# Designing a minibinder for an Escherichia tail fiber protein

The target is a tail fiber domain-containing protein from Escherichia, possibly just one domain of it. Its site combines strands and loops rich in tyrosines and other nonpolar residues with a short stretch of helix. The 87-residue minibinder meets it with three strands, a loop and a helix.

Target sequence: IQAIDNATDRIRKMNGYTYTLKENGMPYAGVIAQEALEAIPEAVGSAMKYQDGASGSEGEEGERYYTVDYSGVTGLLVQVARESDDRITALEEENAELKQRLSAIEATLASK

Starting binder: GHHRSIRVDLPGADPGVLAVASLEKPDGSDGNIYAITLTVRYKHHTEIFVQLLNIDDDADDDELDEIMRNFASENEPEVAAFVRLNQ

Folding the sequences together gives this model.
């Protein structure tokens, strides 16, 4: 068992999309399977389907079909949230320091 | 026209299951992005499994059918869960 690392860099390789199916007129949301494959291959199932009639061509996987396991994408998002929270905490500490410096400058300028 | 539908067989599924796979290109797609669906009916219940994927512009009907059948096959565990919940 390993934690997902570099989750923020991974999530930047994929996007969330909304779309409407013409078949039923209903809205949906999701990710594109090939983008998820780049971001978190562990969450993407692939089935390789060779057409009969091309013997001896085991080195090429020209007909890959990808499906997304959204439970895996959820795991990636958990780690993105943790990394984001760490960054927010660091930024809050920096903001507090900058506010203290600004207050000191403002007091000096008001000089009395 | 890049809309196509086929009836798919799910071996091992309850015989009362009817499954149809379809492909359509959403409005505003950048050419190669399709929505693939698997619509499953069992008794009075319907479930739709939907995903976006990239499909080469030169894919012919046989390749589209293979993509749809593969999508159905990879969703067999989810179809089985749907059937179990509605027995």

All structures and outcomes here are computed, and none has been checked by experiment. Each mutant is compared with the baseline, the best design up to that point. Mutations always refer to the binder.

## Strands 2 and 4 and the helix

S22→H with I48→V is predicted to be harmless, with no real gain. On strand 2, serine's hydrogen bond to target E23 gives way to histidine packing against the same residue. On strand 4, valine rests on target Y28, which isoleucine only grazes, while binder V50 loses target L21. These exchanges may cancel, and neither mutation is kept.

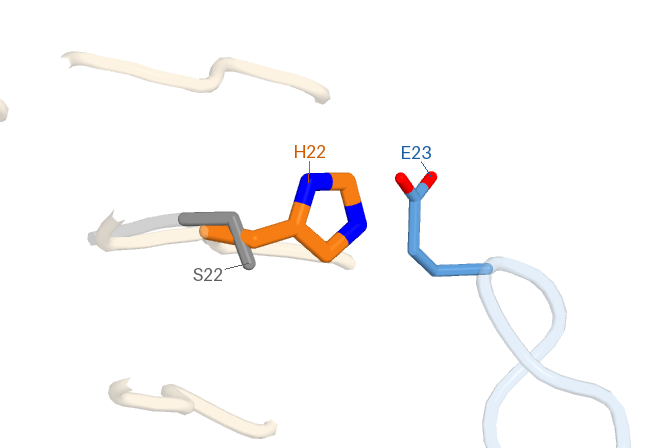
S22→H beside target E23, with the old side chain gray, the new one orange and target residues blue. These views use one predicted model apiece and draw its polar contacts as dashes; the text follows the consensus of the predictions, so the two can differ.

S22→A with Q51→R is far inferior by the score. The pair cannot be placed on the target with confidence. Alanine lacks the hydroxyl that bonds to target E23, and arginine may be too long to copy glutamine's hydrogen bonds to the backbone of target Y66 and V68. Either could be responsible.

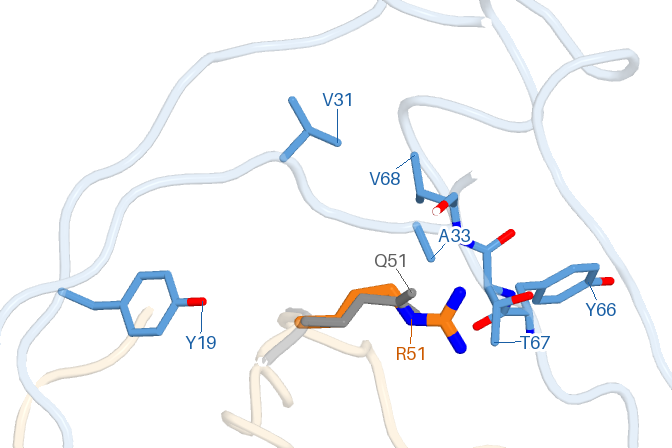
Q51→R, overlaid on the earlier pose, with target Y19, V31, A33 and Y66 to V68.

Combining L52→E and I67→V is predicted to be very harmful, again leaving no reliable pose. Binder L52 lies against target Y17, Y19 and I32, where burying a charge would probably be costly. The shorter valine might also loosen the helix's contact with target Y65, so the blame cannot be assigned.

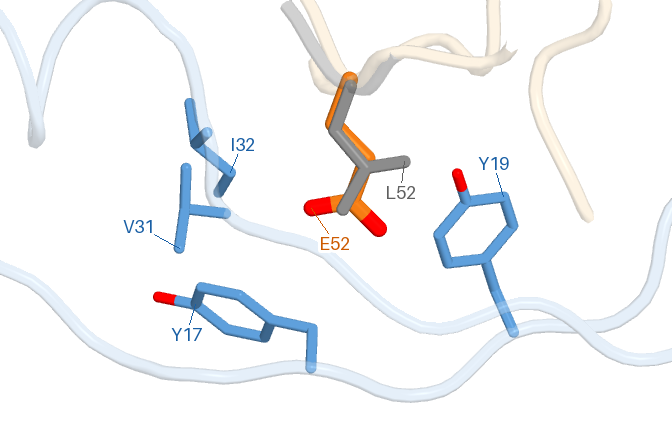
L52→E, overlaid on the earlier pose, with target Y17, Y19, V31 and I32.

## Strand 4 and its neighbors

N54→L is far superior by the score and becomes the baseline. Leucine keeps asparagine's backbone hydrogen bond and packing with target Q34, and it also reaches target I32, a nonpolar partner that plausibly explains the gain. Nearby, binder Q51 moves one backbone hydrogen bond from target Y66 to V31 and packs against A33, while binder F71 gains target Y66.

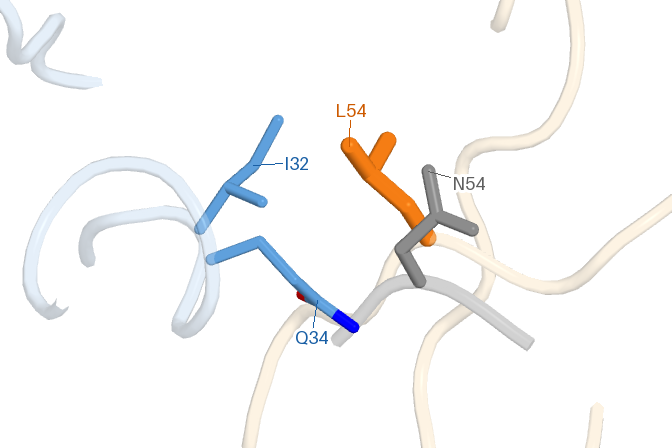
N54→L with target I32 and Q34.

L52→V together with F71→M is predicted to do considerable harm. Valine retains the backbone pairing with target A33 but touches only Y19 and I32, giving up Y17 and V31. In the helix, methionine finds no stable partner, whereas phenylalanine lies on target Y66 and T67. Binder D27 also loses its salt bridge to target K22. Both mutations remove packing, and both may contribute.

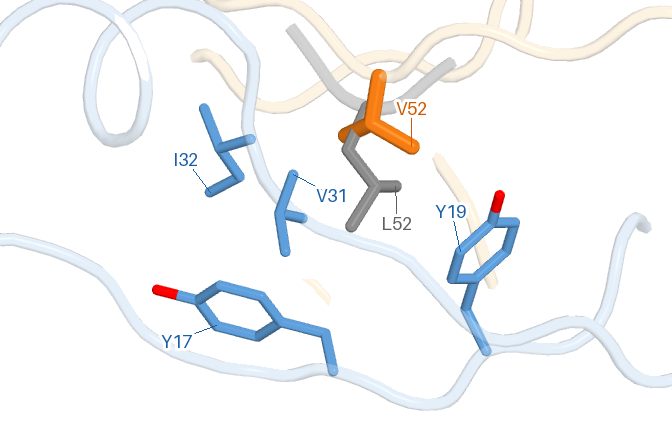
L52→V with target Y17, Y19, V31 and I32.

On its own, L52→M is much inferior by the score. Methionine preserves the backbone pairing and the contacts with target Y17, Y19 and I32, losing only V31. That seems little for so large a drop, though a flexible, unbranched chain may fill this patch less snugly than leucine.

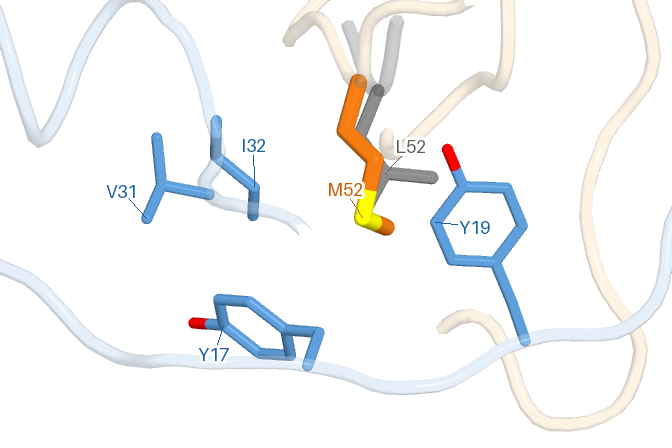
L52→M with target Y17, Y19, V31 and I32.

The prediction for Q51→I with L53→V is strongly harmful. Isoleucine packs on target A33 and Y66 to V68, but it cannot make glutamine's hydrogen bonds to the backbone of V31 and V68. Valine loses leucine's contact with target Y66, and strand 2 sheds contacts too. The added nonpolar packing apparently fails to cover these losses.

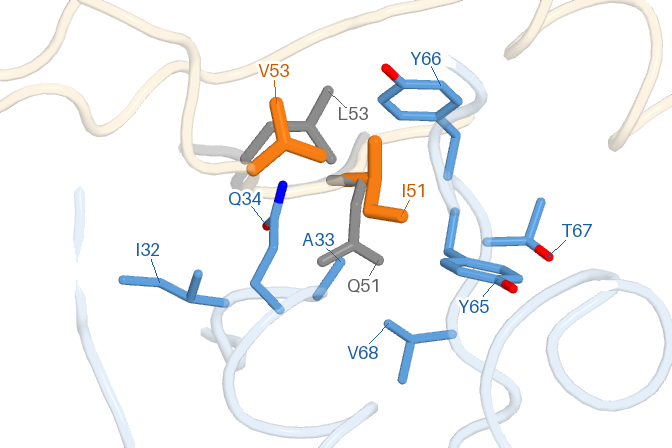
Q51→I and L53→V with target I32 to Q34 and Y65 to V68.

I33→V with I48→L scores about level with the baseline and is not carried forward. On strand 3, valine still touches target I32. Leucine settles against target Y28, and binder V50 regains target L21. Both positions seem to tolerate modest aliphatic swaps.

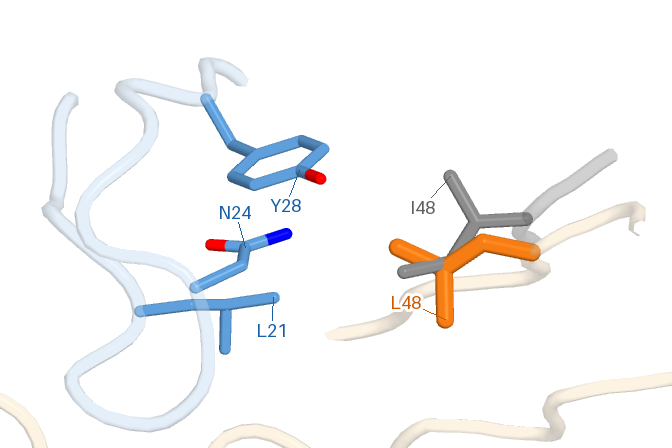
I48→L with target L21, N24 and Y28.

L52→I is inferior by the score. Isoleucine keeps all four of leucine's packing partners and the backbone bond to target A33, so the contacts do not explain the decline. Since methionine also falls short, the exact shape of leucine probably matters beyond its nonpolar character.

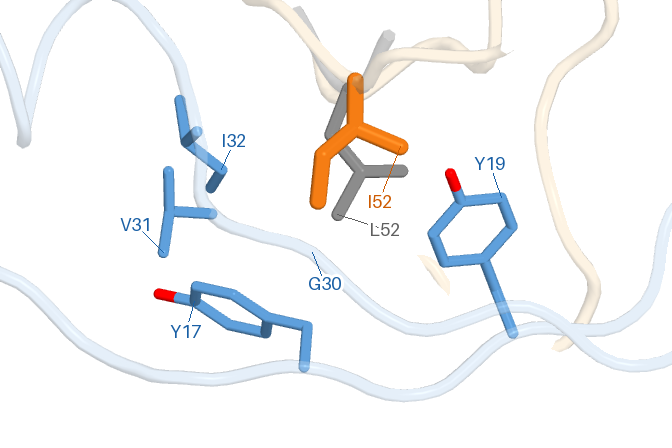
L52→I with target Y17, Y19 and G30 to I32.

## The loop around target K22 and the end of strand 4

E24→M is predicted to be very harmful. Although binder E24 sits near the like charge of target E23, it hydrogen-bonds to the backbone of K22 and E23. Methionine packs on target L21 and E23 without those bonds, and binder S22 and K25 lose their own hydrogen bonds to the loop. This network appears to be worth more than relief from the repulsion.

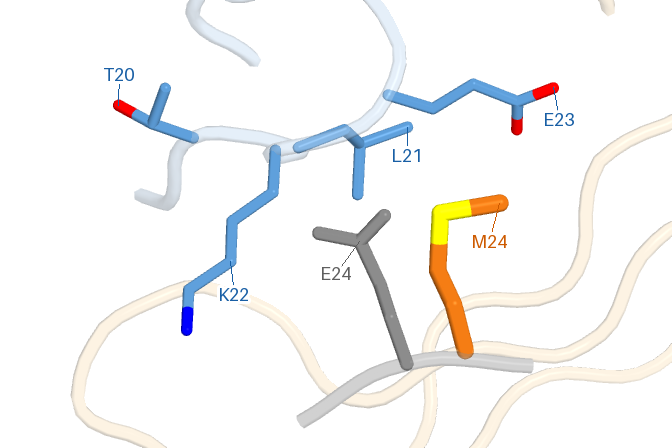
E24→M with target T20 to E23.

With L54→V, the design is inferior by the score. Valine holds on to target Q34 but no longer reaches I32, and binder Q51 returns to its starting contacts. Asparagine also misses I32, which supports the idea that leucine's nonpolar reach is what helps here.

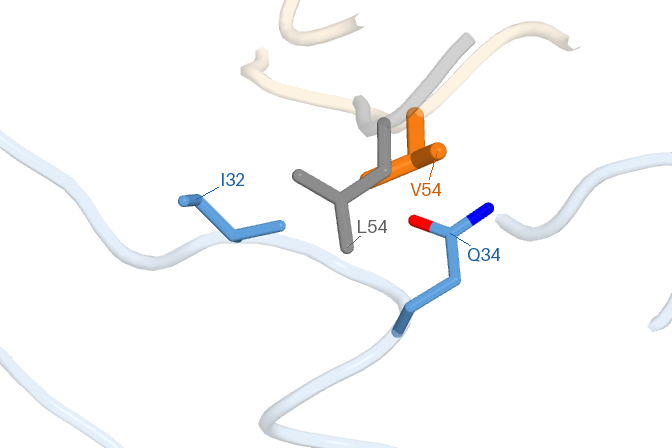
L54→V with target I32 and Q34.

H3→E, on strand 1, is predicted to cause substantial harm. Histidine has no lasting target contact, and glutamate forms a salt bridge with target K22. However, the binder shifts: S22 loses its hydrogen bond to target E23, and E24 loses its packing on target L21 and its bond to the K22 backbone. The new charge pair may pull the binder out of a better arrangement.

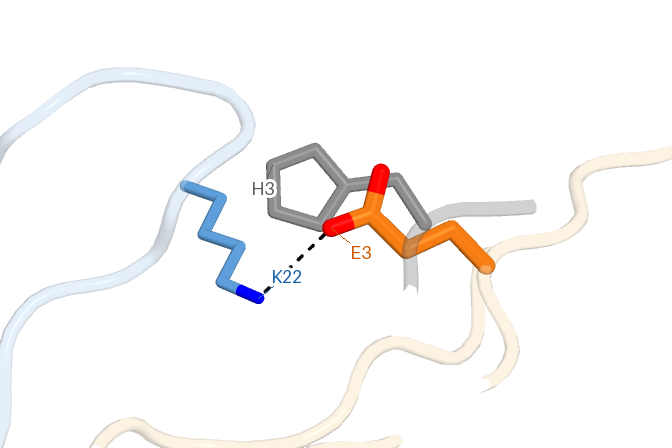
H3→E with target K22.

## The helix and the strands beside it

Y34→W with I67→D is superior by the score, and both mutations join N54→L in the baseline. Neither aromatic residue at binder position 34 makes steady contact with the target. At 67, isoleucine only packs against target Y66, while aspartate keeps that contact and adds a hydrogen bond to Y66 and a salt bridge to target K49. Binder E66 and N70 also gain packing on target K49 and A47, respectively. The contacts point to aspartate, but no mutant separates its effect from tryptophan's.

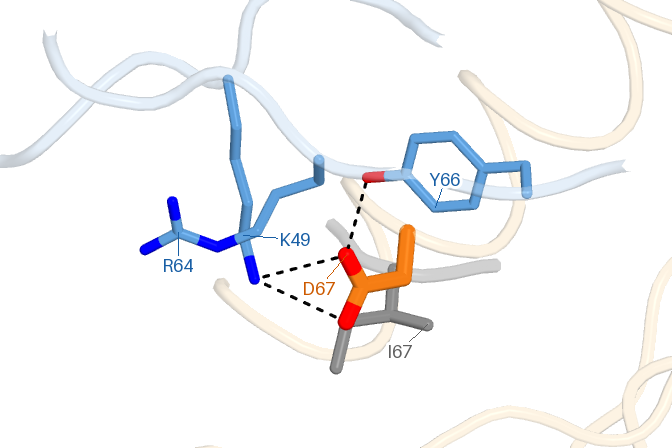
I67→D with target K49, R64 and Y66.

Pairing E24→Y with N70→L proves far inferior by the score, and no trustworthy pose emerges. Tyrosine replaces the glutamate that bonds to the target loop's backbone. Leucine cannot supply asparagine's hydrogen bonds to target Y66 and the M48 backbone. Two polar anchors change at once, so their separate costs are unknown.

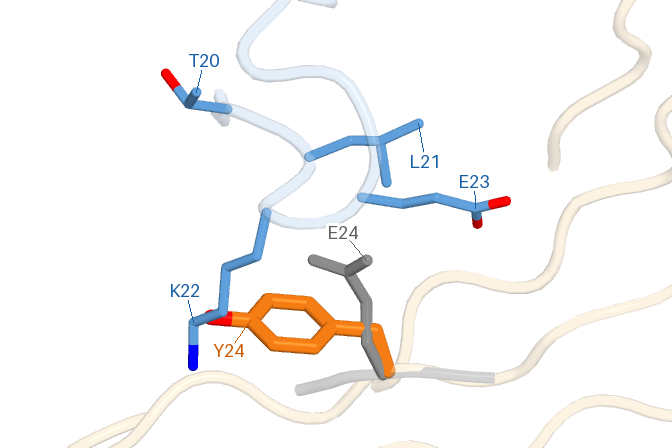
E24→Y, overlaid on the earlier pose, with target T20 to E23.

F71→I is predicted to be highly harmful. Phenylalanine covers target Y66 and T67, whereas isoleucine touches Y65 instead. Binder D67 and N70 also pick up Y65, while D67 loses its hydrogen bond to Y66 and binder L53 loses its packing there. Methionine does not hold these partners either, suggesting that the broad aromatic ring helps seat the helix.

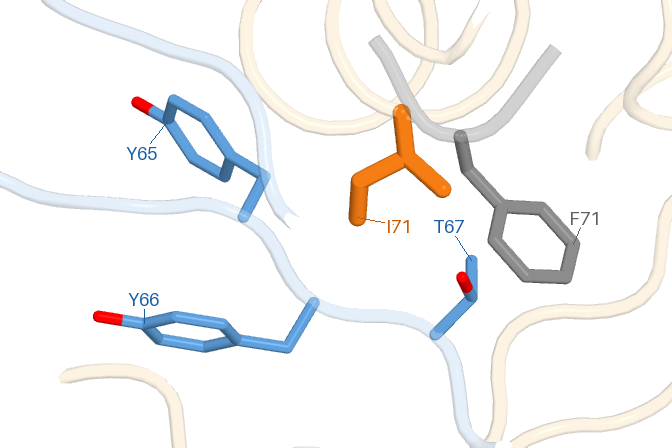
F71→I with target Y65, Y66 and T67.

By the score, S22→K with I33→M is far inferior. Lysine makes no persistent contact, even though its charge might be expected to suit target E23. Methionine adds target Y17 to the existing I32 contact, but binder E24 loses both hydrogen bonds to the loop's backbone. Disruption of that loop contact is a plausible cause, though either mutation could trigger it.

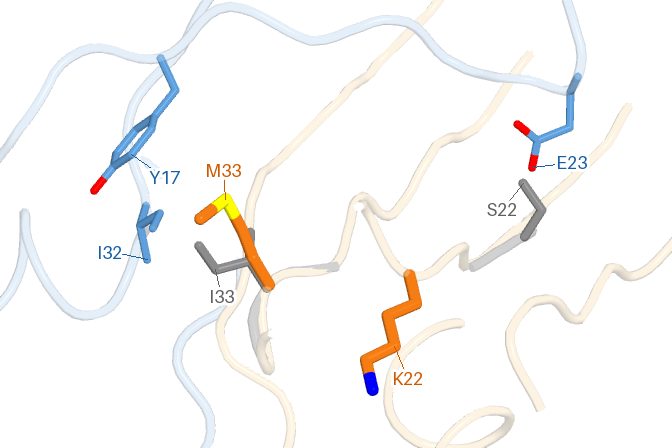
I33→M and S22→K with target Y17, E23 and I32.

Q51→D brings a large predicted harm. The shorter aspartate still bonds to the backbone of target V68 but loses the bond to V31 and the packing on A33 and V68. Binder N70 also loses its hydrogen bond to target Y66. Glutamine's length and its amide, which can both donate and accept hydrogen bonds, seem suited to bridging these two target segments.

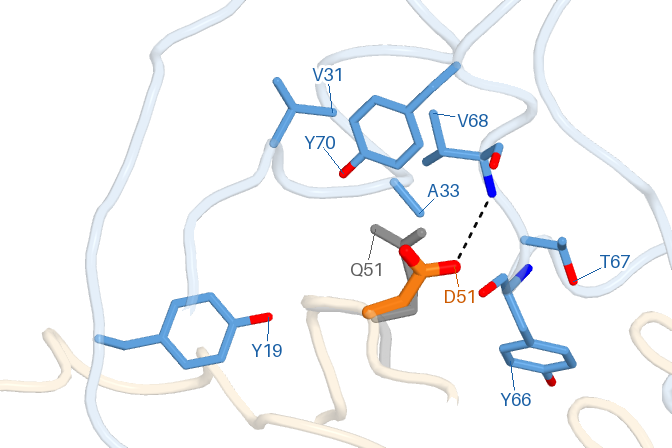
Q51→D with target Y19, V31, A33, Y66 to V68 and Y70.

## What the target favors

The best design carries Y34→W, N54→L and I67→D. It is far superior to the start by the score, and its interface is predicted with confidence.

Final binder: GHHRSIRVDLPGADPGVLAVASLEKPDGSDGNIWAITLTVRYKHHTEIFVQLLLIDDDADDDELDEDMRNFASENEPEVAAFVRLNQ

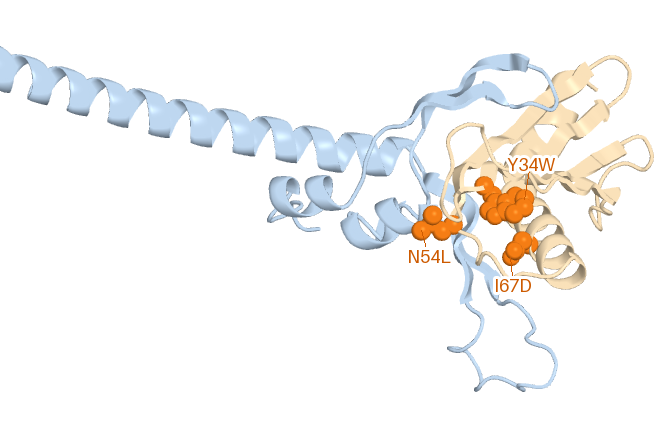
The final complex, with the target pale blue, the binder pale orange and side chains changed from the start as orange spheres.

The predictions favor a closely fitted strand 4. Binder position 52 prefers leucine against target Y17, Y19, V31 and I32, with its backbone paired to A33. Position 54 favors leucine reaching target I32, and position 51 favors glutamine linking the backbones of target V31 and V68. Binder V50 and L53 complete the nonpolar face.

In the helix, the favored arrangement surrounds target Y66 with an aromatic ring at binder position 71 and polar partners at 67 and 70, with D67 also pairing with target K49. On strand 2, the predictions favor glutamate at 24 bonding to the backbone of the target's K22–E23 loop, despite the nearby like charge.

Binder positions 33 and 48 appear to accept conservative aliphatic swaps. The predictions argue against reshaping L52, shortening L54, removing the F71 ring, trading backbone hydrogen bonds for nonpolar packing, or adding a salt bridge that displaces the existing contacts.